# Reading the interface of a minibinder for a UspA domain

The target is a UspA domain-containing protein from Actinomycetes: MSVAVAVTDSPEGRTALDSAAAEARALDTGLLLINLTLHDLTDDEIPRDLEVTLINRSGRGDRDPVAAVIDELHDHAEVGRLVLGVRSRSRVGKVLLGSVAQRLILRSPVPVLTVRVNRSGA

The starting design is a 93-residue minibinder: SKNNNLVVLALEKITEPMTKEEAIAKVKELLAEQGLPAPADFDKMVDEAGFEPGGAVIFELLDDDDYEAEAVIVLNEDGTYSIPNFNVRRFLR

Computed backbone of the complex, before any changes:
């Protein structure tokens, strides 16, 4: 079972990518990297020690990013989990998830591993 | 250095609708399956979360040197609750 990650243009997006790479290494599997930013990811932004399948958005933001991720997950039956960065507050933290994150968590056909930038709101 | 020494011990998605009390109990059950305690005030954390219909809240269940655990609980538009995400991660030294 491989690992998918949806990368947003944000600090939590970078955290998600790093966490997904670590998970793929631990599972000895490949990485489906779904780029949700408005620019193509470059070779220096991609983990080179993993078998990576990169899906860029072709530089356009006119397609619903949630639909794009869900379509890719359906097209890659080998994927067993989706990694997604979310903003979170500290240990009693409450975050109302943004529309994209909430929709992915609710609609994903596979479990979502949510990762956060900050462990504590200090 | 980066935190490359983690293992995901549990990763669950529970979409069947339930009451708030059932969601709380399910999270406690999932933690117990990993041999981990629930926060002593977890019921209060959920009660005070201030859910909005269609809104989700992330609960930090454990956050120490060895473990991180969290649950996402959603209040569905129909007034029921679901647990779209539960996970436990262990950090290796």
């Amino acid at each position: 079972m491989s690992v998918a990650v949806a990368v947003t243009d944000s600090p939590e997006g970078r955290t998600a990518l790093d966490s997904a790479a670590a998970e793929a290494r631990a599972l000895d599997t490949g990485l489906l990297l779904i780029n949700l930013t408005l620019h193509d990811l470059t070779d220096d932004e991609i983990p080179r020690d993993l078998e990576v399948t990169l899906i860029n958005r072709s530089g356009r933001g006119d397609r619903d990013p949630v639909a794009a991720v869900i379509d890719e997950l359906h097209d890659h039956a080998e994927v067993g989990r989706l990694v997604l960065g979310v903003r979170s507050r500290s240990r009693v933290g409450k975050v109302l998830l943004g529309s994209v994150a909430q929709r992915l968590i609710l609609r994903s056909p596979v479990p979502v591993l949510t990762v956060r930038v900050n462990r504590s709101g200090a | 250095s980066k935190n490359n020494n983690l293992v995901v011990l549990a990763l669950e998605k529970i979409t069947e609708p339930m009451t708030k009390e059932e969601a709380i109990a399910k999270v406690k059950e999932l933690l117990a399956e990993q041999g981990l305690p629930a926060p002593a005030d977890f019921d209060k954390m959920v009660d005070e979360a201030g859910f909005e219909p269609g809104g989700a809240v992330i609960f930090e269940l454990l956050d120490d040197d060895d473990y991180e655990a969290e649950a996402v609980i959603v209040l569905n538009e129909d007034g029921t609750y679901s647990i779209p995400n539960f996970n436990v991660r262990r950090f290796l030294r």

The site on the target includes a strand running from V112 to R116, a helix bearing Q102, I105 and L106, and a stretch of loop and strand from R91 to L97. It offers nonpolar side chains, backbone groups that can form hydrogen bonds, and the positive charges of R116 and R119.

All structures and binding outcomes here are computational predictions, and none has been measured. Each mutant is compared with its parent, the best design up to that point.

## 1. I58M and E60V

Is the I58M, E60V mutant a stronger or weaker binder than the starting design? It is predicted to be far stronger, and it becomes the parent.

Both positions lie on binder strand 2. I58 only grazes target V95, whereas M58 packs against V86, V95, L97 and R116 and forms a backbone hydrogen bond with V95. V60 gives up the glutamate's salt bridge to target R116, but adds contacts with R91 and V92 and a backbone bond to G93. Better strand pairing and nonpolar burial probably outweigh the lost charge pair, though neither substitution can be credited alone.

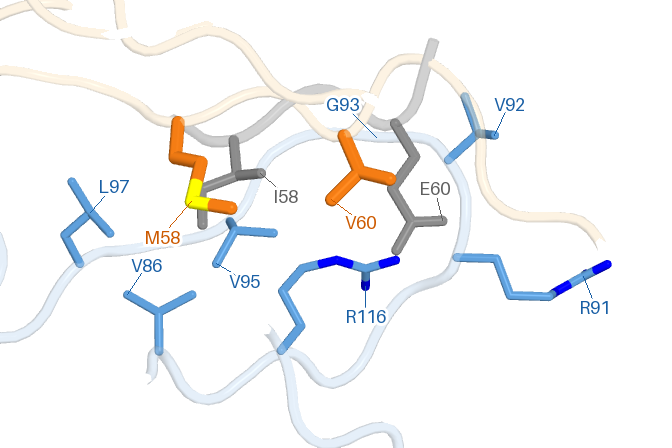
I58M and E60V, with old side chains in gray, new ones in orange, and target V86, R91, V92, G93, V95, L97 and R116 in blue. The close-ups each come from a single predicted structure, whose polar contacts are dashed; the text counts only contacts that most of the models share.

## 2. V8W

What happens to binding when V8W is introduced? Predicted binding decreases, so V8 stays.

On binder strand 1, valine and tryptophan both contact target E23 and L113. The large ring finds no new partner and may be awkward to accommodate, but the contacts alone do not explain the decline.

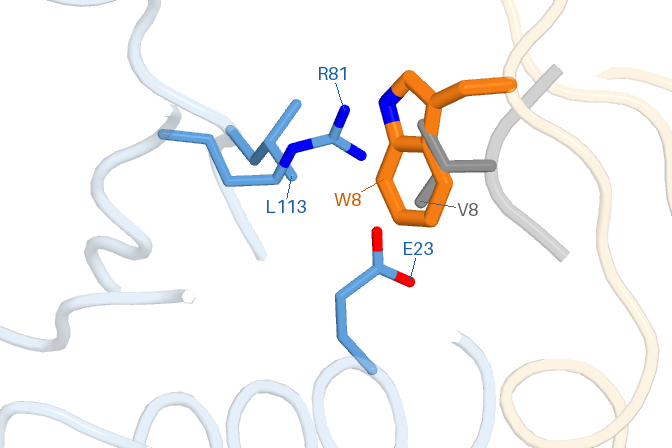
V8W beside target E23, R81 and L113.

## 3. M58L

Would the M58L mutant lose grip on the target? Yes, its grip is expected to loosen, and the parent keeps M58.

Leucine preserves the backbone bond to target V95 and the packing against V95 and L97, but trades V86 and R116 for T114. Binder V72 also loses contact with target L97. The two side chains are similarly nonpolar, which suggests that methionine's unbranched shape matters here.

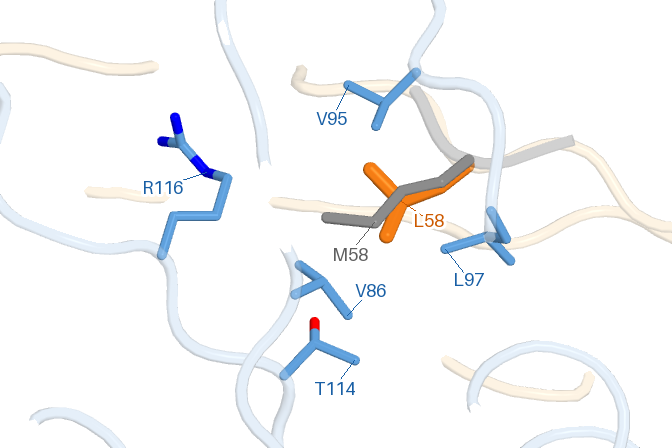
M58L among target V86, V95, L97, T114 and R116.

## 4. V74A

Does V74A disrupt the binder's association with the target? No, the computed association improves, and V74A is carried forward.

V74, on binder strand 3, rests against target L106, which alanine hardly reaches. Less contact does not by itself explain a gain. One possibility is that the smaller side chain lets the target helix settle more comfortably against the binder.

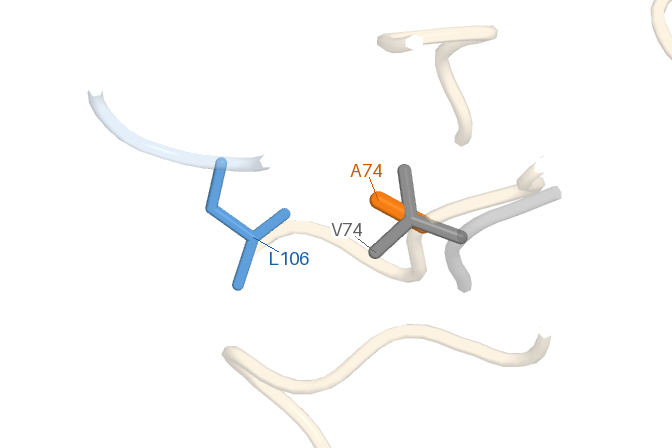
V74A next to target L106.

## 5. S1L and M58F

Do S1L and M58F together hurt binding? Yes, predicted binding suffers, and neither is kept.

At the binder's N-terminus, S1 brushes target N118 and S120, while leucine finds no lasting partner. F58 retains methionine's contacts and adds target T114, but binder A56 loses its backbone hydrogen bond to target Q102. The rigid ring may shift strand 2, although its effect cannot be separated from that of S1L.

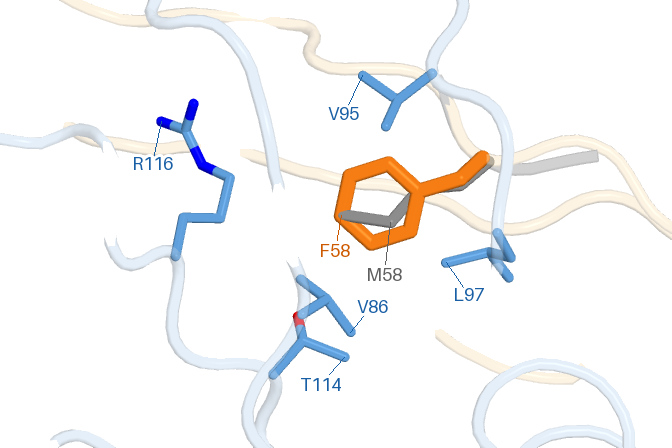
M58F with target V86, V95, L97, T114 and R116.

## 6. L11G

Does the L11G mutant bind more strongly or more weakly than the parent? More weakly, by prediction, so L11 remains.

From binder strand 1, leucine packs against target R81, P111 and L113. Glycine leaves only a faint contact with P111. Removing the side chain probably uncovers this patch, and glycine's flexibility may also make the strand less stable.

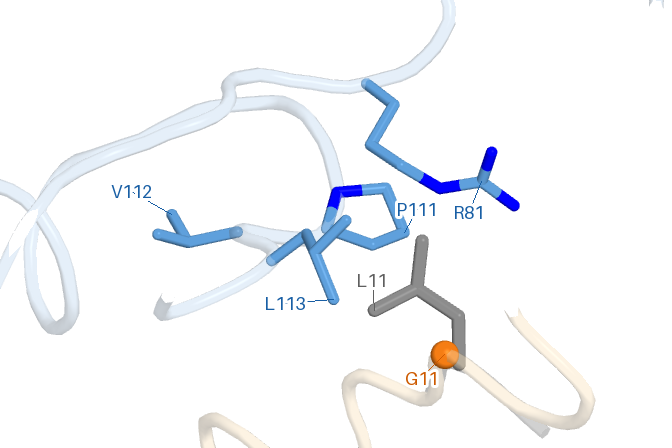
L11G facing target R81, P111, V112 and L113.

## 7. N87Q

How does binding respond to N87Q? Modelled binding increases, and this mutant becomes the parent.

On binder strand 5, asparagine lies against target L113 and hydrogen-bonds to T114. Glutamine concentrates on T114, keeping a hydrogen bond, adding one to its backbone and packing against it. The extra methylene seems to place the amide better, even though binder R89 loses its own bond to that backbone.

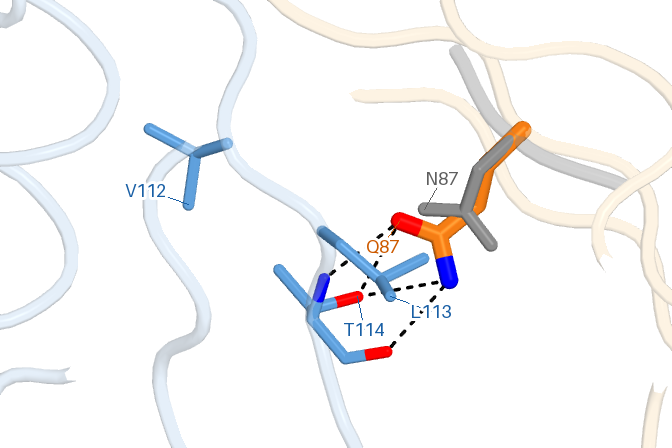
N87Q alongside target V112, L113 and T114.

## 8. L11F

Would L11F loosen the binder's hold? Yes, the predicted hold is weaker, and the parent is unchanged.

Phenylalanine keeps leucine's partners and adds target V112. Nearby, binder K13 moves its hydrogen bond from the backbone of target I105 to that of S108. Since glycine also fares worse at position 11, the patch appears to reward a particular fit more than sheer bulk.

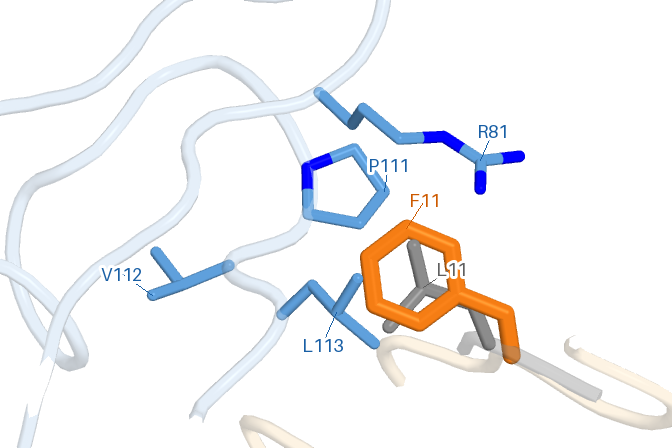
L11F against target R81, P111, V112 and L113.

## 9. M58W and V60Y

Does combining M58W with V60Y disrupt association? Yes, modelled association weakens, so both are dropped.

W58 loses target L97, and its backbone bond moves from target V95 to G93. That of Y60 likewise moves from target G93 to R91. Binder P39, M45 and A56 lose contacts with target V92, G93 and Q102, respectively. Together, the large rings appear to push strand 2 into a less favorable pairing.

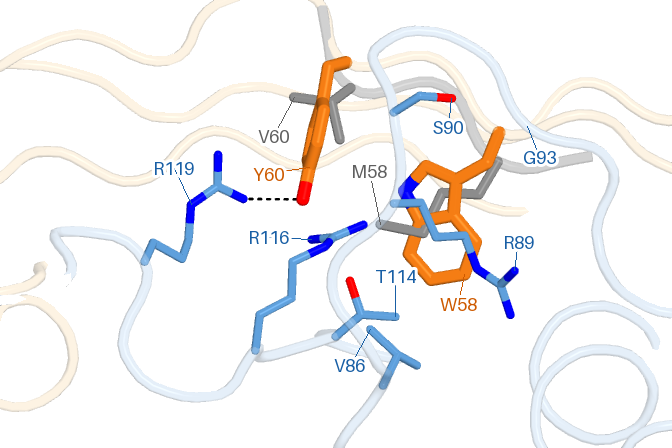
M58W and V60Y with target V86, R89, S90, G93, T114, R116 and R119.

## 10. A49D

Is A49D harmful to binding? No, it is essentially neutral in the prediction, and the parent retains A49.

A49, in binder helix 2, hydrogen-bonds through its backbone to target K94. Aspartate might seem a natural partner for lysine, yet it scarcely touches K94 and forms no salt bridge. Neighboring opposite charges do not necessarily pair.

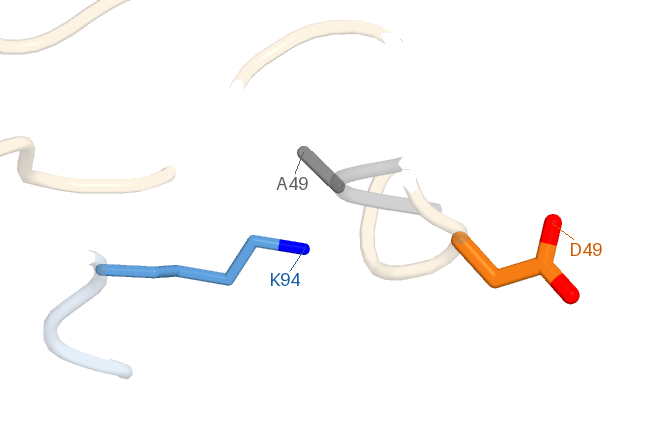
A49D near target K94.

## 11. E68Q and P84W

Is the E68Q, P84W mutant stronger or weaker than the parent? Its computed binding is far weaker, and it is set aside.

E68, on binder strand 3, forms salt bridges with target R116 and R119, which neutral glutamine cannot make. In a binder loop, P84 contacts target I105 and L106, while tryptophan keeps only L106. Binder A56 also loses its contact with target L106. Lost charge pairing, poorer packing against the helix, or both could be responsible.

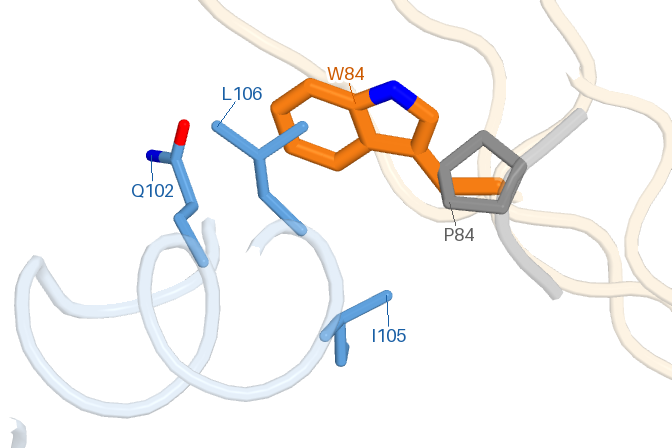
P84W beside target Q102, I105 and L106.

## 12. A56K

What does A56K do to binding? Predicted binding falls sharply, so A56 stays.

This alanine on binder strand 2 sits against target Q102 and L106, with its backbone hydrogen-bonded to Q102. Lysine touches both residues but loses the bond, and binder M58 exchanges target R116 for T114. The long, charged side chain probably prevents the close approach that a methyl group allows.

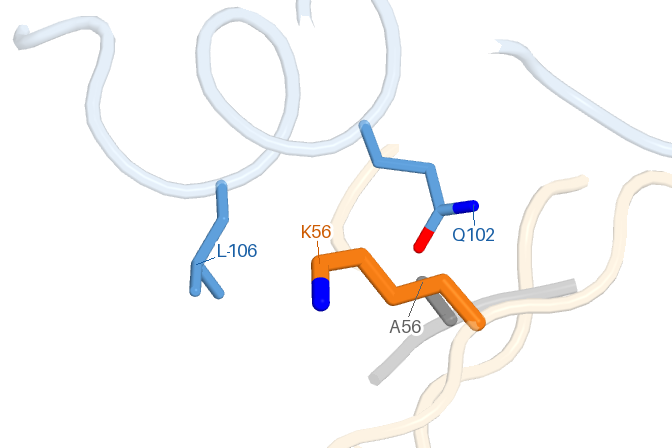
A56K with target Q102 and L106.

## 13. E70D and P84I

Would a mutant carrying E70D and P84I lose grip? No, its expected grip is about the same, and neither substitution is adopted.

On binder strand 3, the shorter D70 keeps the salt bridge to target R116 but drops the hydrogen bond to T114. I84 covers target I105 and L106 just as proline does, and binder K13 gains bonds to the target backbone at L106 and S108. Preserving both charge and nonpolar coverage may explain why the pair is tolerated.

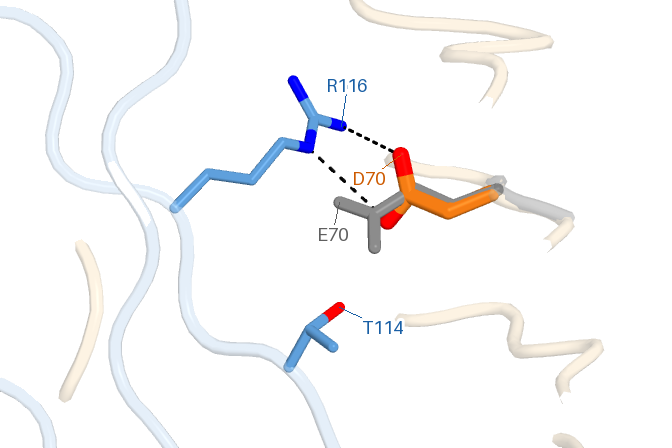
E70D next to target T114 and R116.

## 14. L11V and M58L

Do L11V and M58L interfere with association? Yes, association is predicted to weaken, and the parent stands.

V11 reaches target P111 but loses R81 and L113. L58 again trades target V86 and R116 for T114. M58L is already unfavorable alone in an earlier parent, so the valine's share is uncertain, although its reduced reach suggests a poorer fit.

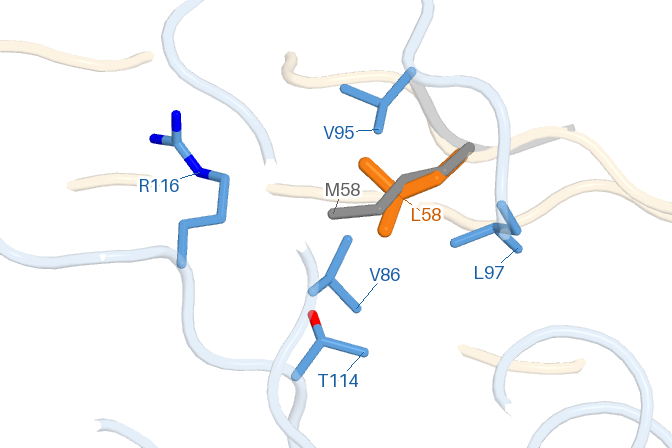
M58L surrounded by target V86, V95, L97, T114 and R116.

## 15. V72S

Does binding suffer with V72S? No, computed binding is essentially unchanged, and V72 is retained.

Valine on binder strand 3 packs against target I105, which the small, polar serine only skims. Binder K13 gains a bond to the backbone of target L106, while binder A56 loses its packing against target Q102. Either the valine contributes little or these shifts offset one another.

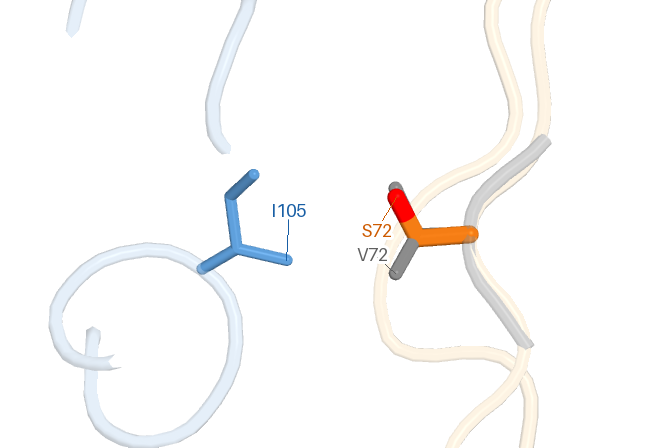
V72S close to target I105.

## 16. V60D and Q87N

Is the V60D, Q87N mutant a stronger or weaker binder than the parent? It is predicted to be far weaker, and neither substitution is kept.

D60 keeps the backbone bond to target G93 and gains a salt bridge to R116, but loses the packing against R91 and V92. Q87N undoes a favorable substitution, giving up the packing against target T114 and the bond to its backbone. Both losses probably contribute, and the new salt bridge does not make up for them.

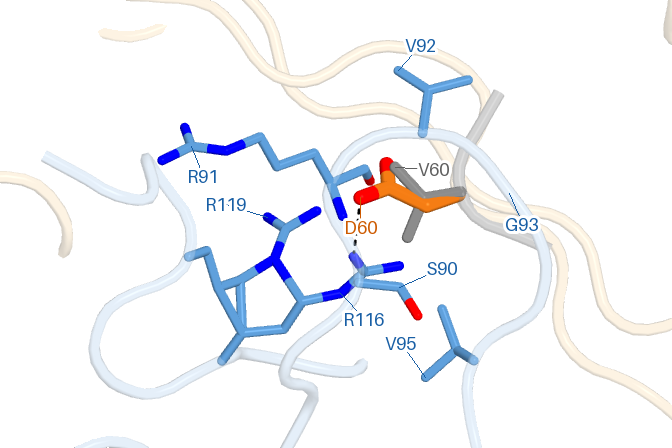
V60D among target S90, R91, V92, G93, V95, R116 and R119.

## The best design

The mutant from step 7 is the best overall. It carries I58M, E60V, V74A and N87Q, and is predicted to bind far better than the starting design, with an interface modelled with confidence.

Its sequence is: SKNNNLVVLALEKITEPMTKEEAIAKVKELLAEQGLPAPADFDKMVDEAGFEPGGAVMFVLLDDDDYEAEAVIALNEDGTYSIPNFQVRRFLR

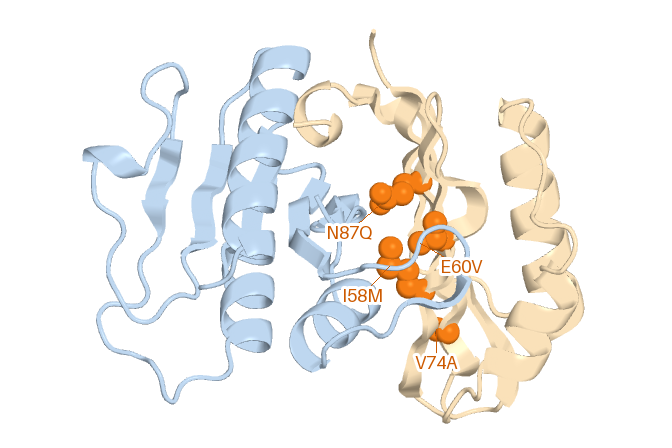
The whole final complex, with the target in pale blue, the binder in pale orange and the side chains that differ from the start as orange spheres.

## What this target wants from a binder

The predictions favor a binder whose strand 2 pairs with the target backbone at G93 and V95. Flexible methionine suits binder position 58, and small alanine suits 56. Compact, nonpolar valine appears best at 60, although that position is never varied alone.

Along the target's P111 to T114 stretch, the predictions favor leucine at binder position 11 for packing and glutamine at 87 for hydrogen bonding. Acidic binder residues at 63, 68 and 70 meet the positive patch formed by target R116 and R119. Facing the target helix, alanine is preferred to valine at binder position 74. Position 72 tolerates serine, and 84 accepts isoleucine, at least alongside E70D.

The main thing to avoid is excess bulk: every mutant with an aromatic residue at binder position 8, 11, 58, 60 or 84 is predicted to bind worse, though several carry a second substitution. The predictions also disfavor lysine at 56, glycine at 11 and leucine at 58 and, less certainly, an acid at 60 or loss of the charge at 68.